The target is a WYL domain-containing protein from Sphingomonadales.

Target sequence: MQQSPPDRRQTVETLSRAIAEWRMVNTTYNGEEMTLAPHQLFLRHDAMFVGAFNPGKNWRGPDDYRLSFFNLAGLGEVQIQTRGFRPLADYDGALPRPEDRSLFTLEPA

Starting minibinder: QKLSAWLREQLLEFLEFMREIIEKAKNGDPVDEDEIIFAYVAFAFLLEQVRKQQKKSKAKKKKKKKQ

In silico complex, binder last:
């Protein structure tokens, strides 16, 4: 077997599975550790992004919950967790910009 | 209804994504590495989801038939 470290393929596989199964992931983004609830993958100008809820942000309350958007180029190793999540109540698959192209979205509740 | 509306929509979006890659290839335009990675990862993953839903449908029919 030709060995290489986990790469973009592994990241996409792990995120896709977490999205489909509603499972949290642990990762770093530009060096900062976080636990995320991934909801969608999309392309913006040939860069891949994950839209994910970050429960670690200082939210004022559930009515203010929003997805954050992470360029996969800035993600460290993504580790799927046994802990699950439920999709945000108002999630409808909308993308942040009109030029964004949807790649994969979770099944809403 | 064999496949969920969600899975059918994901498959249709993937086909449109592939159409865009084919158009780039026809025009001699480069296909980005992220697009290549998504193409093969997503296709395999979506087919796995199809298999899972077909197994659920067959199991449901067997349970109903047994009653």

All structures and binding effects described here were predicted by computation, and none was measured.

## Candidate 1: E20D/F38A

Predicted binding by the E20D/F38A variant trailed that of the running best, here the starting design. E20 in the binder's first helix had formed a salt bridge with target R101, and F38 in its second helix had rested against target L103. With both shortened, the binder could not be placed reliably, so neither mutation could be blamed individually.

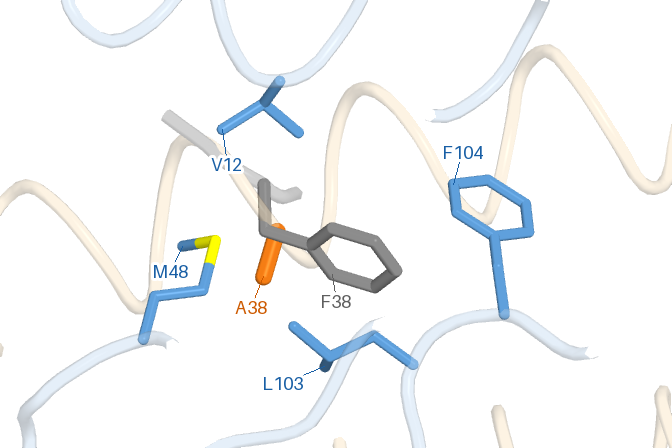
F38A near target V12, M48, L103 and F104, with the old side chain gray, the new one orange and target residues blue. In every panel, a dashed line is a polar contact in that particular model; only those that persist from model to model count as bonds in the text.

## Candidate 2: E13N/E16D

Judged against the running best, the E13N/E16D variant's modelled hold on the target was firmer. Binder E13 had grazed target S102, and N13 brushed both S102 and L103. Position 16, also in the first helix, made no lasting contact either way, while binder E20 gained packing against target R101. Removing a charge beside the target strand may have helped, but the mutations were not separated. Both were carried forward.

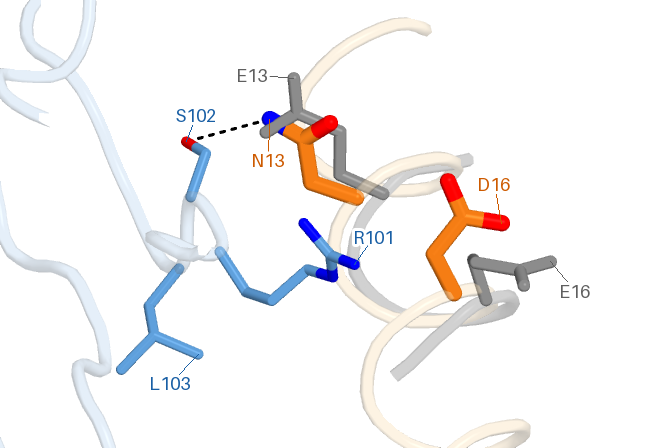
E13N/E16D with target R101, S102 and L103.

## Candidate 3: E35I

Our model estimated that E35I left binding about the same. Glutamate and isoleucine at this second-helix position both lay against target L43. Binder F38 picked up target V12 while binder I37 lost target R8, so the greasier side chain seemed only to reshuffle contacts. It was not kept.

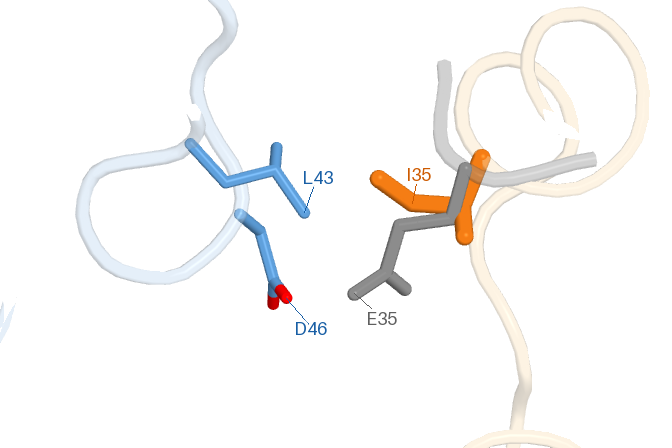
E35I beside target L43 and D46.

## Candidate 4: L46Y

Computed binding by the L46Y variant fell short of the running best. Binder L46, in the second helix, had only skimmed target F104, and tyrosine left the binding geometry uncertain. Such light contact did not explain the loss, though leucine may have suited the local packing better. L46 stayed.

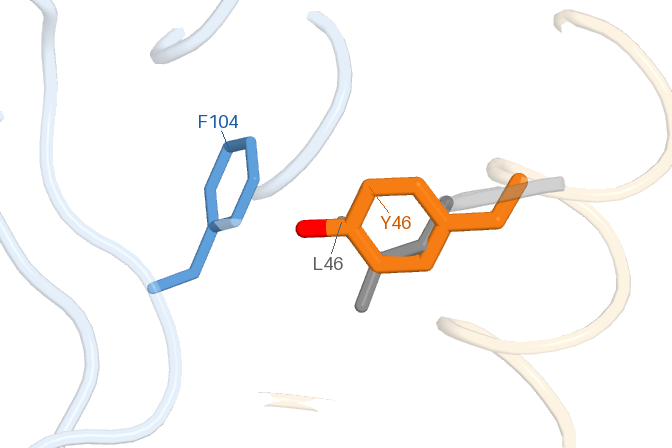
L46Y next to target F104.

## Candidate 5: Q10A/F17I/E35W

The Q10A/F17I/E35W variant's predicted hold was looser than the running best's. Binder Q10 had lain against target F104 and hydrogen-bonded to T105, including its backbone. Binder F17 had contacted target L103, and E35 target L43. No dependable complex emerged. Alanine cannot make glutamine's side-chain hydrogen bonds, but either of the other changes could also have contributed, and all three were dropped.

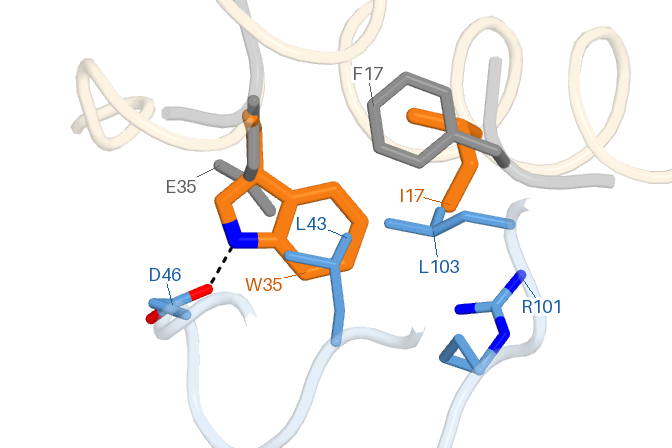
E35W and F17I with target L43, D46, R101 and L103.

## Candidate 6: K62G

The model estimated that K62G made essentially no difference to binding. The position sat in the lysine-rich end of the second helix, where neither residue engaged the target consistently. The running best stood.

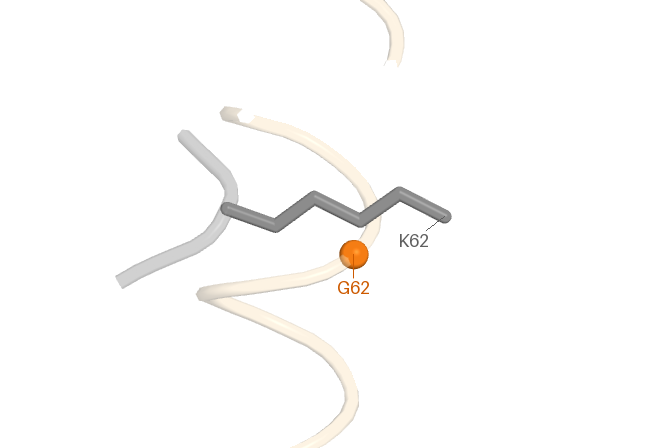
K62G, with no target residue close enough to draw.

## Candidate 7: K24R/F38A/K65G

Predicted binding by K24R/F38A/K65G lagged behind the running best, with no trustworthy placement. Binder K24 in the first helix and K65 in the tail had made no stable target contacts, whereas F38 had touched target M48 and L103. That made losing the ring a plausible cause in this background, though it was not isolated. None was kept.

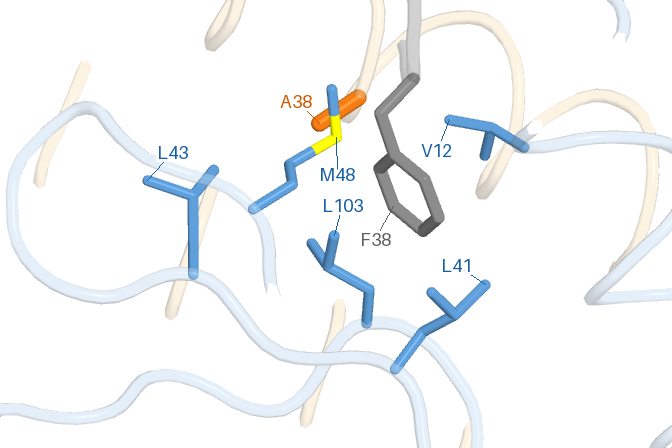
F38A among target V12, L41, L43, M48 and L103.

## Candidate 8: F17Y/D34M

Against the running best, F17Y/D34M had a looser modelled grip, and its position on the target was unresolved. Binder F17 had leaned on target L103, and D34, early in the second helix, had paired with target R8. Methionine cannot form that salt bridge, and tyrosine added a polar group to a hydrophobic contact. Either could have hurt, and both were discarded.

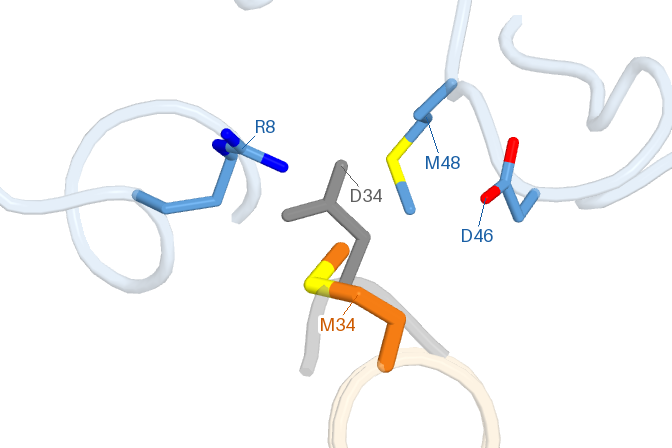
D34M near target R8, D46 and M48.

## Candidate 9: D32E/L46R

Our model estimated that D32E/L46R diminished binding. D32, in the binder's connecting loop, had sat against target D46 despite their matching charges, and glutamate retained that charge. Arginine put a positive charge where binder L46 had grazed target F104. Without a credible complex the effects could not be untangled, and the pair was dropped.

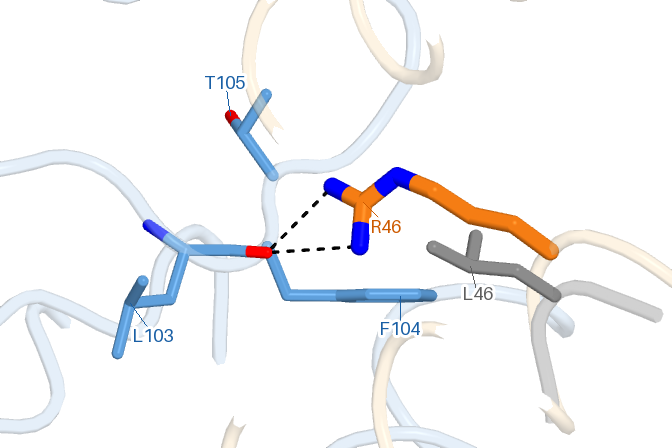
L46R with target L103, F104 and T105.

## Candidate 10: A42L

Predicted binding by the A42L variant far surpassed that of the running best. Alanine at this second-helix position had made no persistent contact, while leucine reached target L103 and F104, apparently filling an empty hydrophobic space. Binder F38 left target L103 and picked up V12. Binder N13 settled against target S102, and E20 lost its packing against target R101. A42L was carried forward.

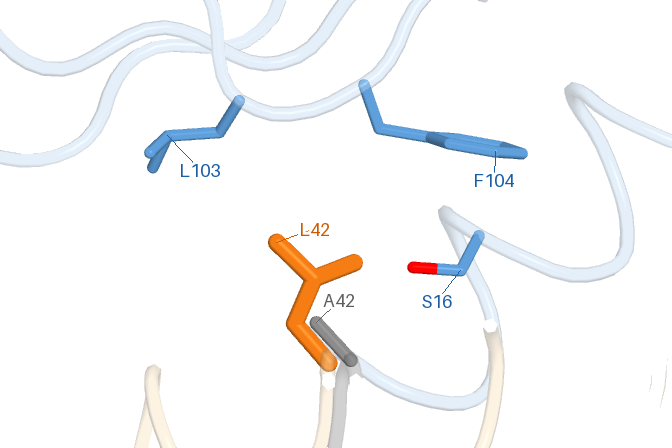
A42L with target S16, L103 and F104.

## Candidate 11: N27A

The N27A variant's computed hold was neither firmer nor looser than the running best's. Neither side chain, at the end of the first helix, had any regular contact with the target, which fitted the flat result. N27 was retained.

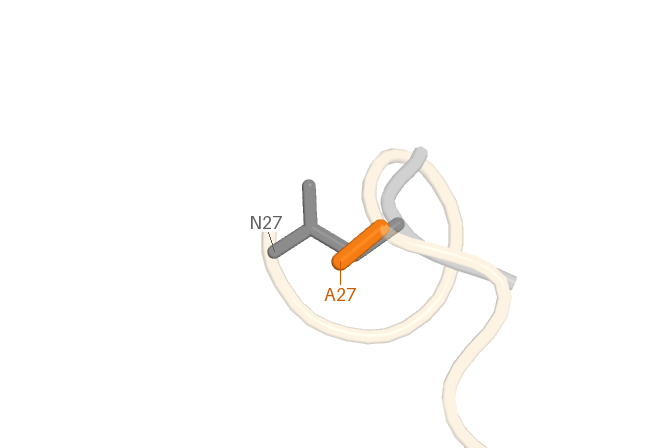
N27A, with no target residue near enough to show.

## Candidate 12: E20D/Y40E/K62G

The model estimated that E20D/Y40E/K62G boosted binding. Binder Y40, in the second helix, had contacted target R9 in the starting design but no longer did so steadily, and E40 formed a salt bridge with that arginine. Shortening binder E20 reduced its bridge with target R101 to a glancing contact, and position 62 remained out of contact.

The new charge pair was the likeliest source of the gain, since K62G had been neutral alone, but no variant isolated Y40E. All three entered the running best.

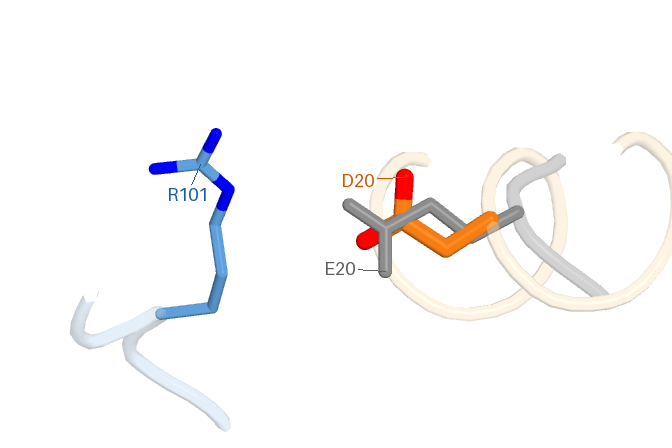
E20D beside target R101.

## Candidate 13: F45Y

Predicted binding by the F45Y variant trailed the running best by a wide margin. F45, in the binder's second helix, had nestled among target S16, R17, A20 and F104, and tyrosine kept only F104. Binder L42 also lost target L103, and binder E48 lost its salt bridge with target R17. The site probably needed a fully nonpolar ring of phenylalanine's shape, so F45 stayed.

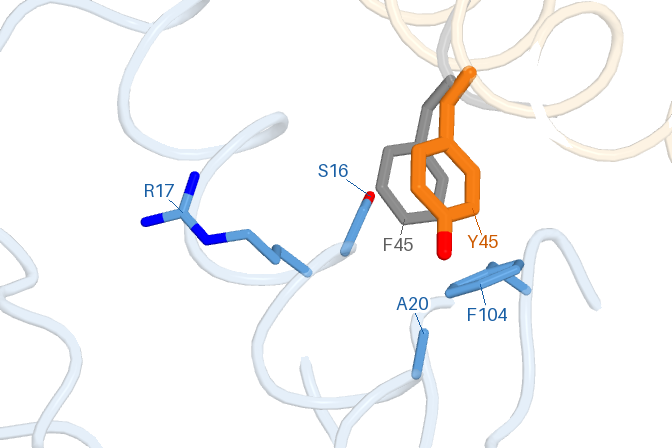
F45Y among target S16, R17, A20 and F104.

## Candidate 14: F17V

Judged against the running best, F17V's modelled hold was much looser. Binder F17 had spanned target L43 and L103, whereas valine hardly reached L103. Binder F38 gained contact with target L103 as L42 lost it. Together with the earlier combinations containing isoleucine or tyrosine here, this suggested that both the reach and the nonpolar character of phenylalanine mattered. The mutation was rejected.

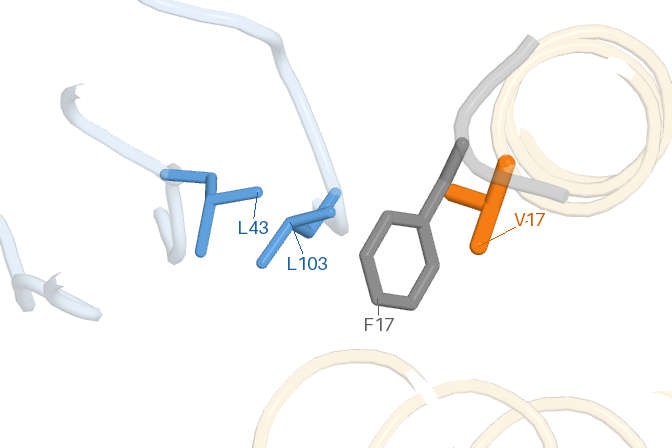
F17V with target L43 and L103.

## Candidate 15: L46P

Our model estimated that L46P sharply diminished binding. Binder L46 by now sat firmly against target F104, and with proline no reliable arrangement was found. Proline tends to distort helices, but variants with tyrosine or arginine had also lost ground, so leucine's own fit probably mattered too. L46 was kept.

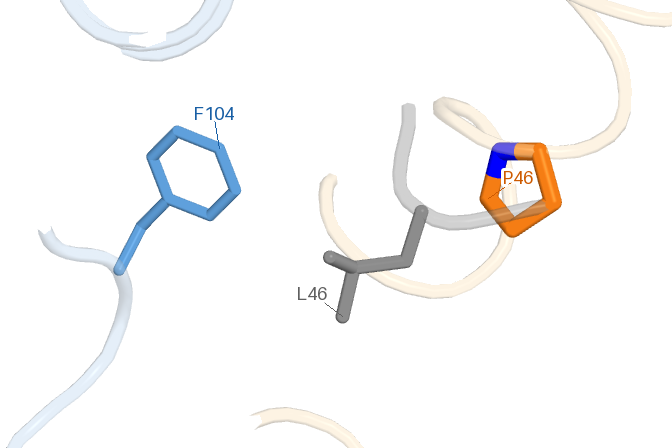
L46P next to target F104.

## Candidate 16: F38A

Predicted binding by the F38A variant far exceeded that of the running best. Binder F38 had pressed against target R8, V12 and M48, while alanine touched target L103 instead. Binder D32 gained contact with target D46, and D34 with target M48. Binder N13 exchanged its hydrogen bond to target S102 for one to that residue's backbone.

F38A had appeared in two poorer candidates, both with other mutations and both before A42L. Perhaps, once L42 supplied hydrophobic contact one helical turn away, removing the ring let the binder seat more closely. The earlier companion mutations could also explain the difference. F38A was carried forward.

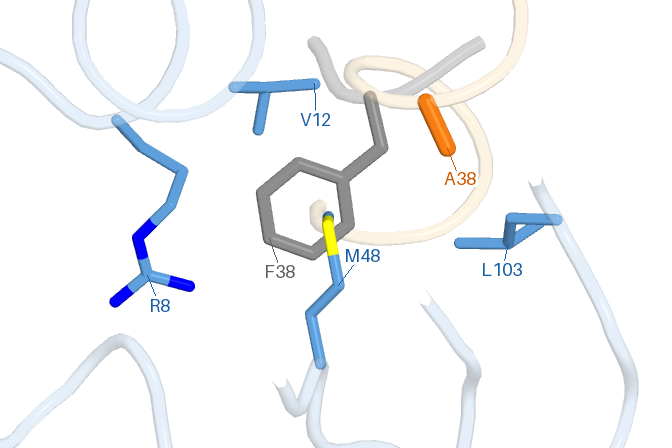
F38A with target R8, V12, M48 and L103.

## Candidate 17: F45H

The F45H variant's computed hold was far looser than the running best's. Histidine kept target S16 and F104 but lost R17 and A20, and binder E48 again lost its salt bridge with target R17. A smaller polar ring and a larger one had now both fared badly, supporting a preference for phenylalanine's shape and hydrophobicity. F45 remained.

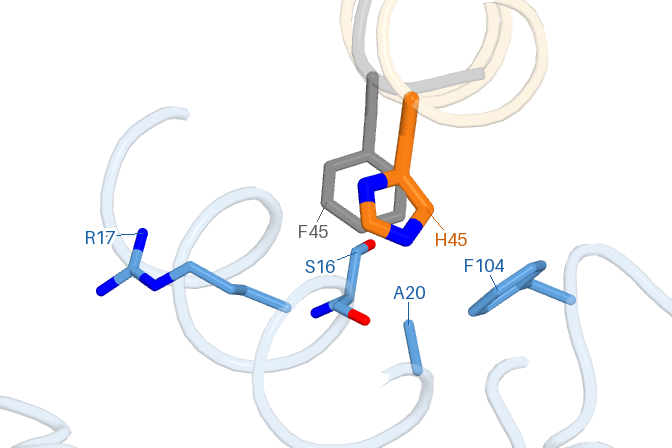
F45H among target S16, R17, A20 and F104.

## What the predictions favored

The best design overall was candidate 16, carrying E13N/E16D/E20D/F38A/Y40E/A42L/K62G. It had a confidently modelled interface and was predicted to bind far better than the start.

Final sequence: QKLSAWLREQLLNFLDFMRDIIEKAKNGDPVDEDEIIAAEVLFAFLLEQVRKQQKKSKAKKGKKKKQ

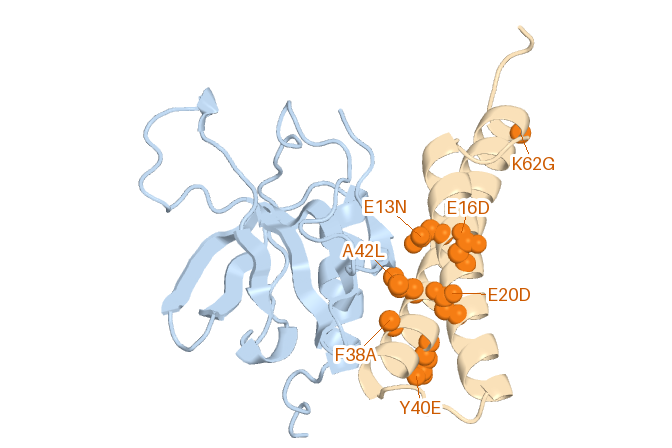
The final complex, with the target pale blue, the binder pale orange and side chains that differ from the start as orange spheres.

The predictions favored a hydrophobic core around target L103 and F104, with phenylalanine at binder positions 17 and 45 and leucine at 42 and 46. With L42 present, they preferred a small alanine at 38. Binder I37 and V41, never varied, covered the target helix between R8 and E13.

Along the target's strand, binder W6 and Q10 lay against F104 and hydrogen-bonded to T105, while the amide of binder N13 suited the backbone of S102 and L103. Around the rim, acidic side chains met target arginines: binder D34 with R8, E40 with R9, E48 with R17, and D20 with R101, a bridge present again in the final model. These pairs were not tested individually.

The predictions argued against polar rings at binder position 45, a short side chain at 17, and tyrosine or proline at 46. Changes tried alone at 27, 35 and 62 offered no computed gain.